Client: The target is a (2Fe-2S) ferredoxin domain-containing protein from Spirochaetota, possibly just one domain of it.

Its sequence is: MEQKAEKHRITICMGSSCFSRGNSVNAELVQRLIQEGKIRAELQDAEVTGTLCEGLCKDGPIVIIDGIIHRQVTPMVLQDLLTSSNRVRERA

The starting minibinder is: SRRRRAFKRILVEEIAALKRLARKAVKSKNYRRFVLSELDVFEANADLYAEAMARNRLTALAMIRAFQLFGRTDKNLKPLADRFERRVRRVLQ

A model of the two together, with the target as the first chain:
Amino acid sequence: MEQKAEKHRITICMGSSCFSRGNSVNAELVQRLIQEGKIRAELQDAEVTGTLCEGLCKDGPIVIIDGIIHRQVTPMVLQDLLTSSNRVRERA
Amino acid sequence: SRRRRAFKRILVEEIAALKRLARKAVKSKNYRRFVLSELDVFEANADLYAEAMARNRLTALAMIRAFQLFGRTDKNLKPLADRFERRVRRVLQ
């Protein structure tokens, strides 16, 4: 049986509203953080994918990290989400 | 650039094909309206998307997945979503 839920995933909304409001820059930031090794360790090999976010575009830019929907994601917010160690998330 | 022109051509051709197919084959009225609306937006912004895809490999990959969503929701659209992926990946090589 294939283990689909174990790899981390970063999903970028490609809808025009999200894309024009910052997700084009956000996609470049994801690539840079991975290339420079500055992304959180568990996300270094994350699947980076795209979607269309029906009904959420006015709350854009939308970025989804491991199923959690983040709204109004500026590049600064995204950098913090992807580089800051969440102390609770990593430890039981 | 050559990649930007290639992505622009792919977007224009595949969006037109998807719109034509969606009008004829997608039976759900609500889903058909959604697909056509999204494709209209991509078409209107094709230069912006082509430029972004040329600048950033992850953007091009994310666009592939956005188009694959059409094929997952309605199997009649899957062959064109797969063709879009194949064409974009050829440019990325």

Where do they meet?

Consultant: All the structures and outcomes here are computed predictions, not experimental measurements. The target's site spans helical residues, including Ser16, Phe19, Glu28 and Gln31, a strand from Val48 to Thr51, and loop residues Met14 and Leu52. The binder faces it with helices 2 and 3 and their connecting loop.

Client: Would the binder bind better or worse after A62L?

Consultant: Far better, by prediction. On binder helix 3, Ala62 touches only target Met14. Leucine adds target Ile12, Val48, Thr49 and Gly50, probably filling a hollow that a methyl group leaves empty. This candidate becomes the working design, the reference for what follows.

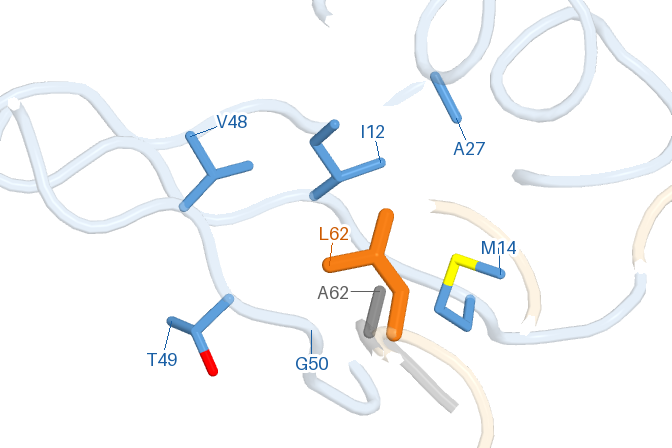
A62L beside target Ile12, Met14 and Val48, with the old side chain gray, the new one orange and target residues blue. Only one of the repeated predictions is pictured each time, with dashes for its possible hydrogen bonds; the text counts only contacts that most of the models share.

Client: Is the M63F candidate stronger or weaker than the working design?

Consultant: Much weaker, as modelled. Met63 on helix 3 rests against target Met14. Phenylalanine also reaches target Phe19, but binder Tyr49 loses its hydrogen bond to the Met14 backbone, suggesting the rigid ring crowds it. Met63 stays.

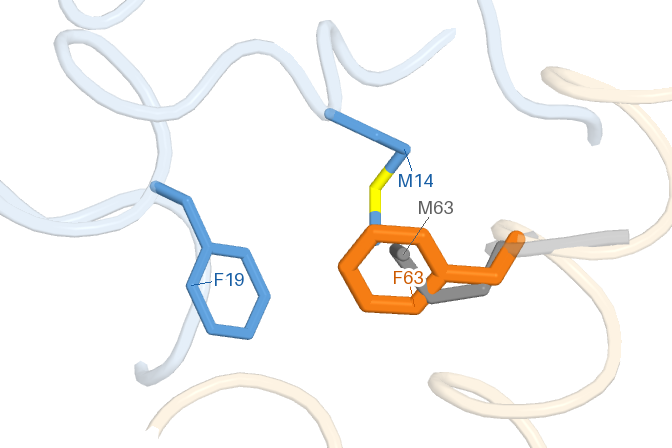
M63F with target Met14 and Phe19.

Client: Does L48M sacrifice binding strength?

Consultant: No, predicted strength improves. Both side chains lie against target Phe19 and Ser20 from helix 2, so the contacts don't explain the gain; flexible methionine may simply fit more comfortably. L48M joins the working design.

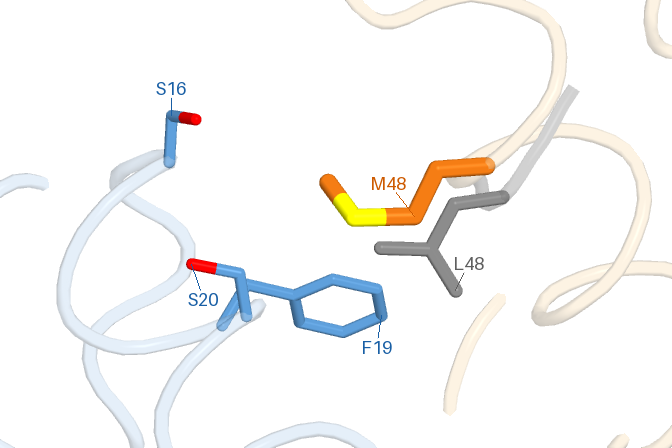
L48M with target Ser16, Phe19 and Ser20.

Client: In deciding what to keep, should I expect the N56Y candidate to bind worse?

Consultant: Yes, far worse in the prediction. Asn56, in the binder's loop, hydrogen-bonds to target Gln31 and the Ala27 backbone. Tyrosine trades these for a bond to target Glu28, which loses its salt bridge with binder Arg55. The ring seems too large for this polar cluster.

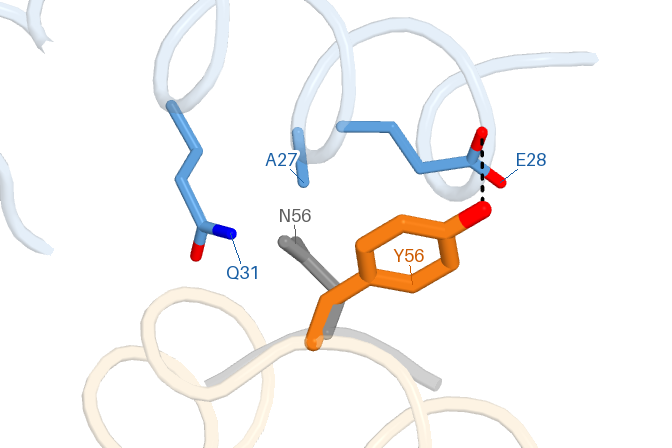
N56Y with target Ala27, Glu28 and Gln31.

Client: Would F34Y be a gain or a loss?

Consultant: Neither; computed binding is about the same. Phe34 on helix 2 leans on target Glu54, while tyrosine only grazes target Leu52. The position looks peripheral, and Phe34 stays.

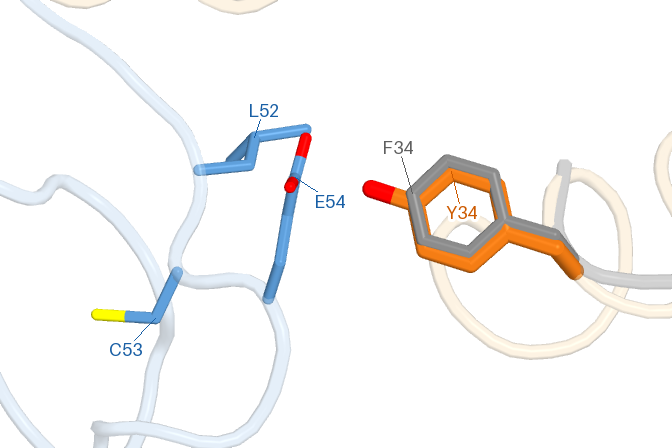
F34Y with target Leu52, Cys53 and Glu54.

Client: Does the M48E candidate hold the target more tightly?

Consultant: Seemingly not; its predicted grip loosens. Glutamate keeps methionine's contact with target Phe19 but loses Ser20, and a charge probably suits that aromatic surface poorly. Met48 stays.

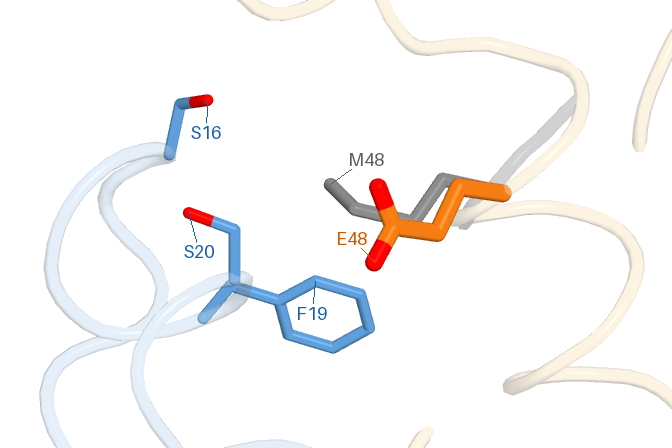
M48E with target Ser16, Phe19 and Ser20.

Client: Would binding be better or worse with Y49I and M63Y together?

Consultant: Far worse, the prediction says. On helix 2, Ile49 still touches target Phe19 but cannot make tyrosine's hydrogen bonds to the target backbone at Met14 and Ser16. Binder Tyr63 adds Phe19 to its Met14 contact, and nearby contacts rearrange. Either substitution could be responsible, and neither is kept.

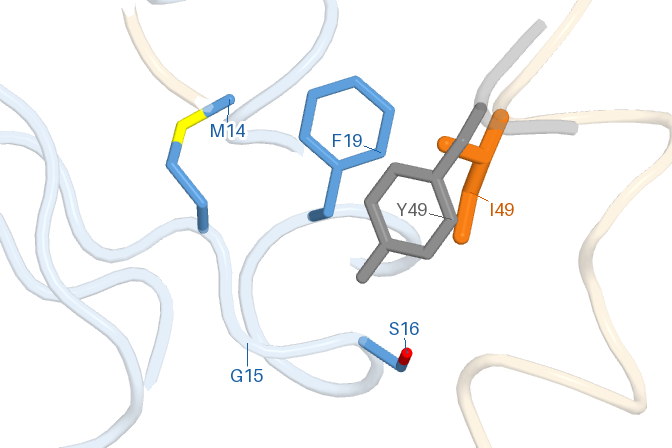
Y49I with target Met14, Ser16 and Phe19.

Client: Is the N45L candidate a stronger or weaker binder?

Consultant: Neither; it is modelled about on par. Asn45 on helix 2 hydrogen-bonds to target Ser16, which leucine merely brushes. Binder Val41 gains contact with that serine, while binder Phe42 leaves target Leu52. The bond appears dispensable, but the working design is unchanged.

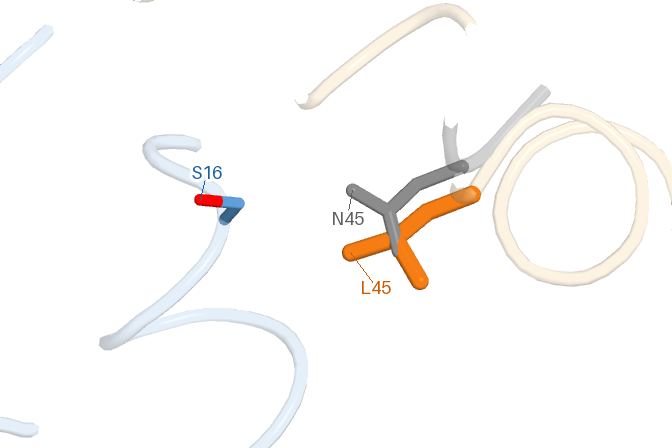
N45L with target Ser16.

Client: Does pairing M48W with L58M sacrifice strength?

Consultant: Yes, a great deal of predicted strength. Tryptophan adds target Ser16 to Phe19 and Ser20. On helix 3, Met58 trades leucine's contact with target Val30 for Ala27. Binder Asn45 and Asn56 lose their hydrogen bonds to target Ser16 and Gln31, respectively. The new shapes may unsettle the fit, though their effects cannot be separated.

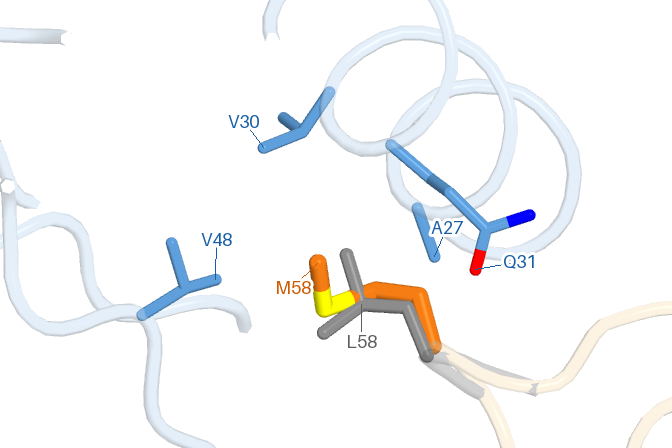
L58M with target Ala27, Val30, Gln31 and Val48.

Client: Should a candidate with Y49G and L62F bind worse than the working design?

Consultant: Yes, it is expected to bind far worse. No reliable bound arrangement emerges, so the new contacts are unknown. Glycine removes the tyrosine that bonds to the target backbone, and phenylalanine may overfill leucine's hollow; either could matter.

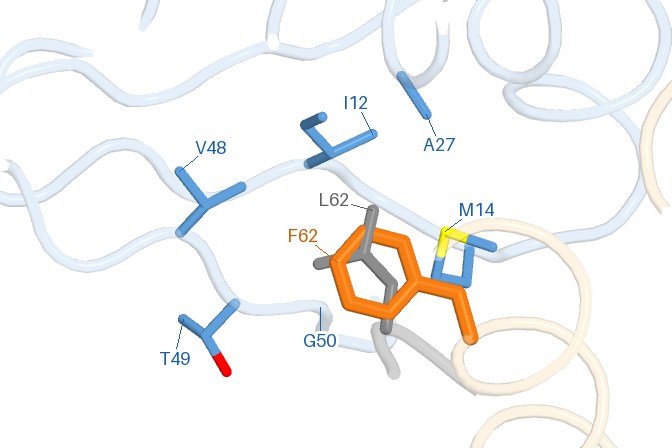
L62F with target Ile12, Met14 and Val48.

Client: Would Y49F alone be a gain or a loss?

Consultant: A large predicted loss. The ring still meets target Phe19, but the bonds to the Met14 and Ser16 backbone vanish, and binder Leu62 and Met63 lose touch with target Gly50 and Met14, respectively. Since only a hydroxyl is removed, that group very likely anchors this region.

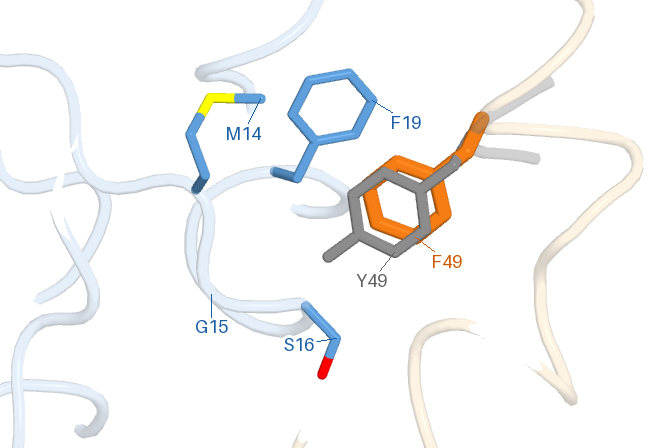
Y49F with target Met14, Ser16 and Phe19.

Client: Does the N56D candidate hold on more tightly?

Consultant: Apparently not; the modelled hold weakens. Aspartate retains target Glu28 and Gln31 but loses the Ala27 backbone bond. It has asparagine's shape without its hydrogen-bond donor, and its charge may be unwelcome beside Glu28.

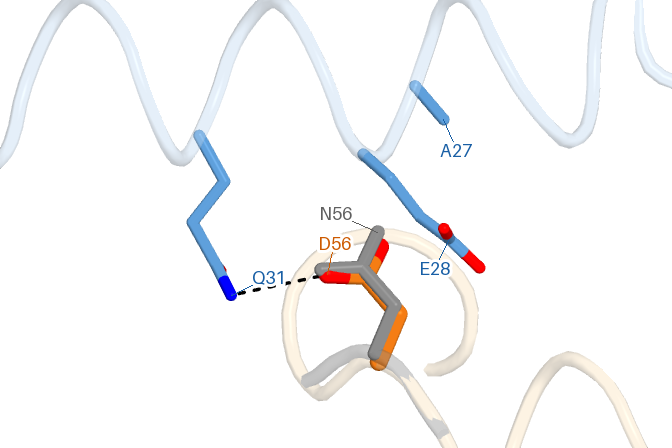
N56D with target Ala27, Glu28 and Gln31.

Client: Would the binder do better or worse after L58S?

Consultant: Far worse, as computed. Leucine nestles among target Val30, Gln31 and Val48, whereas serine keeps only Gln31. Hydrogen bonding there apparently cannot make up for uncovering the hydrophobic valines.

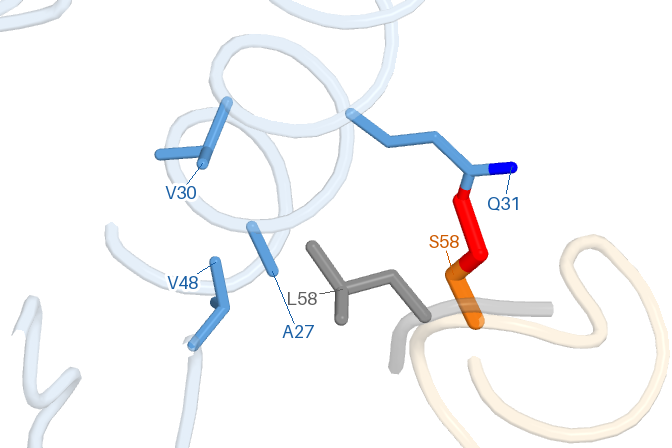
L58S with target Val30, Gln31 and Val48.

Client: Is a candidate carrying E38F and N56R stronger or weaker?

Consultant: Much weaker in the prediction, and it docks differently. Glu38 on helix 2 only skims target Leu52, but Phe38 occupies the patch around target Ile12, Met14 and Gly50 that binder Leu62 fills in the working design. Arg56 loses asparagine's bonds and finds no lasting partner. Either substitution might drive the shift.

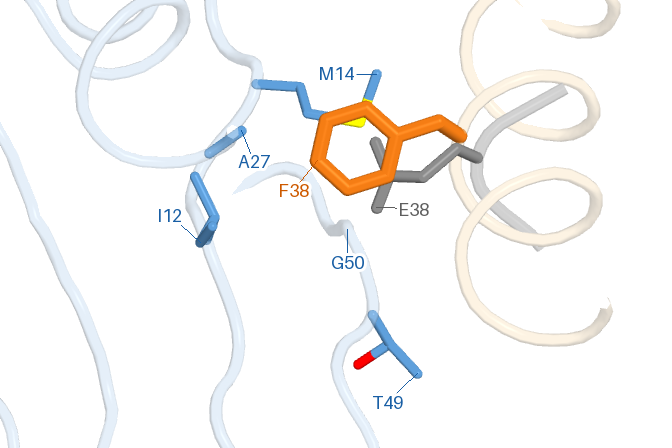
E38F with target Ile12, Met14 and Gly50, the old binder laid onto the new pose.

Client: Does R55M sacrifice binding strength?

Consultant: Yes, predicted strength falls sharply. Arg55 on helix 2 forms a salt bridge with target Glu28, while neutral methionine makes no persistent contact. That charge pair appears important.

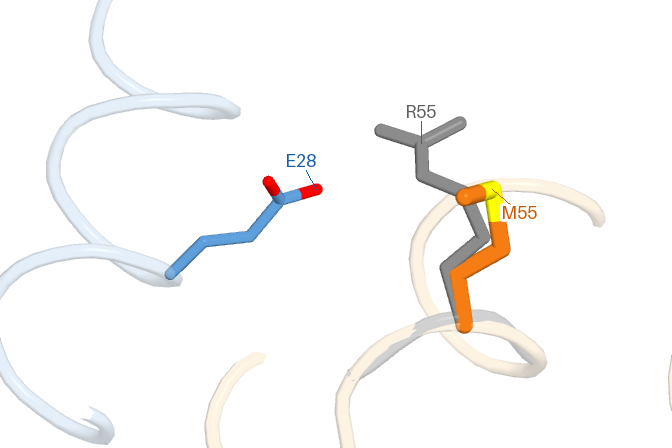
R55M with target Glu28.

Client: Should I expect the L62Q candidate to bind worse than the working design?

Consultant: Yes, far worse by prediction, with no dependable placement on the target. Glutamine is near leucine in size, so the likely trouble is burying a polar amide among target Ile12, Met14 and Val48.

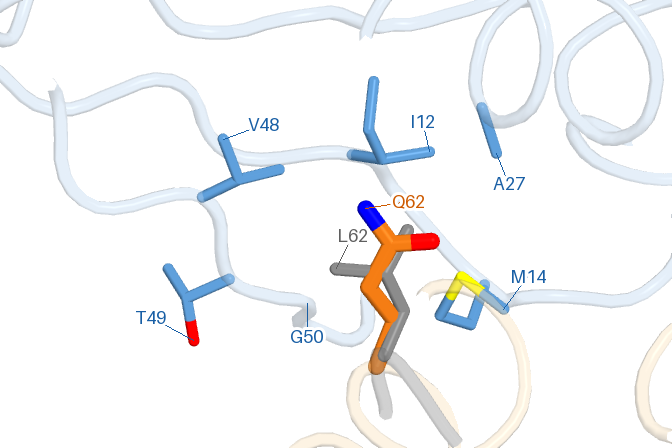
L62Q with target Ile12, Met14 and Val48.

Client: Would N56E be a gain or a loss?

Consultant: A large loss in computed binding. Glutamate still bonds to target Gln31, but gives up the Ala27 backbone and brings its negative charge close to target Glu28, which probably repels it.

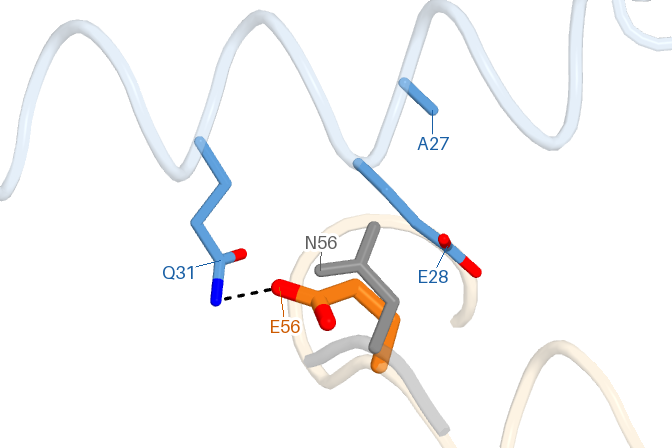
N56E with target Ala27, Glu28 and Gln31.

Client: Does a candidate with R65D and L69V hold the target more tightly?

Consultant: Seemingly yes; its predicted grip tightens. On helix 3, Asp65 keeps arginine's contacts with target Thr49 and Gly50 and adds a hydrogen bond to the Gly50 backbone. The smaller Val69 keeps target Leu52 but releases Thr51, and binder Val41 picks up target Ser16. The new bond is a plausible contributor, but neither substitution is seen alone. Both enter the working design.

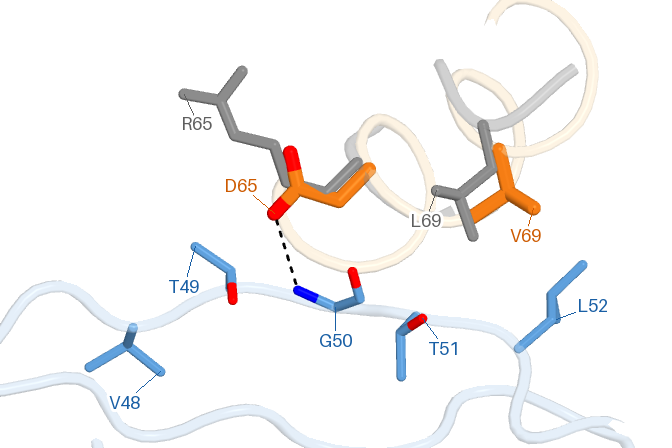
R65D and L69V with target Thr49, Gly50, Thr51 and Leu52.

Client: Would binding be better or worse after A66E?

Consultant: Far worse, as modelled. Alanine and glutamate both touch target Met14 and Leu52 from helix 3, so the contacts alone don't explain it. Burying a larger, charged group between hydrophobic residues is the probable cost. Ala66 stays.

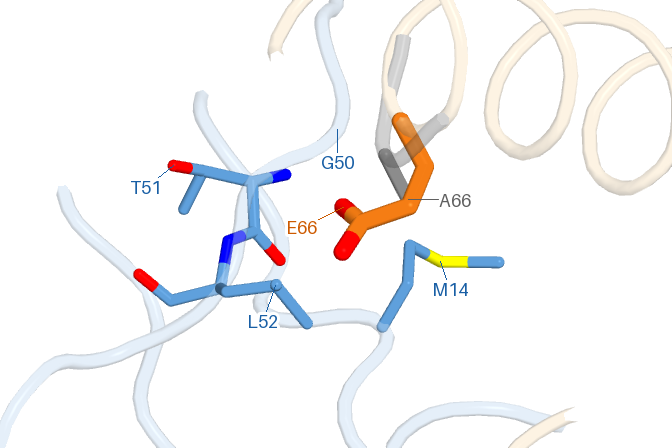
A66E with target Met14 and Leu52.

Client: Which design is best overall?

Consultant: The one carrying L48M, A62L, R65D and L69V. It is predicted to bind far better than the start, with a confidently modelled interface.

Its sequence is: SRRRRAFKRILVEEIAALKRLARKAVKSKNYRRFVLSELDVFEANADMYAEAMARNRLTALLMIDAFQVFGRTDKNLKPLADRFERRVRRVLQ

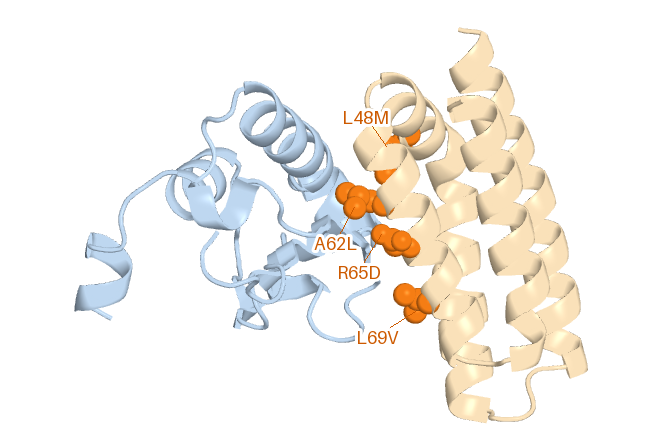
The final complex, with the target pale blue, the binder pale orange and the side chains changed from the start as orange spheres.

Client: What does this target want from a binder?

Consultant: The predictions favor a closely fitted hydrophobic center. That means binder Leu62 against target Ile12, Met14 and Val48, binder Leu58 over target Val30 and Val48, and a small Ala66 beside target Met14 and Leu52. Flexible methionine suits binder position 48, by target Phe19, and position 63, by target Met14.

Around that center, they favor precise polar partners: the binder's Tyr49 hydroxyl for the target backbone at Met14 and Ser16, Arg55 for target Glu28, and a compact, neutral Asn56 by target Gln31. Binder Asp65 and Val69 are favored as a pair along the target's strand, while positions 34 and 45 each tolerate the substitution tried.

They argue against polar replacements like serine at binder position 58 or glutamine at 62, negative charge at 48, 56 or 66, and aromatic bulk at 56 or 63. Added contacts seem to count for little when they displace the hydrogen bonds of Tyr49 or the salt bridge of Arg55.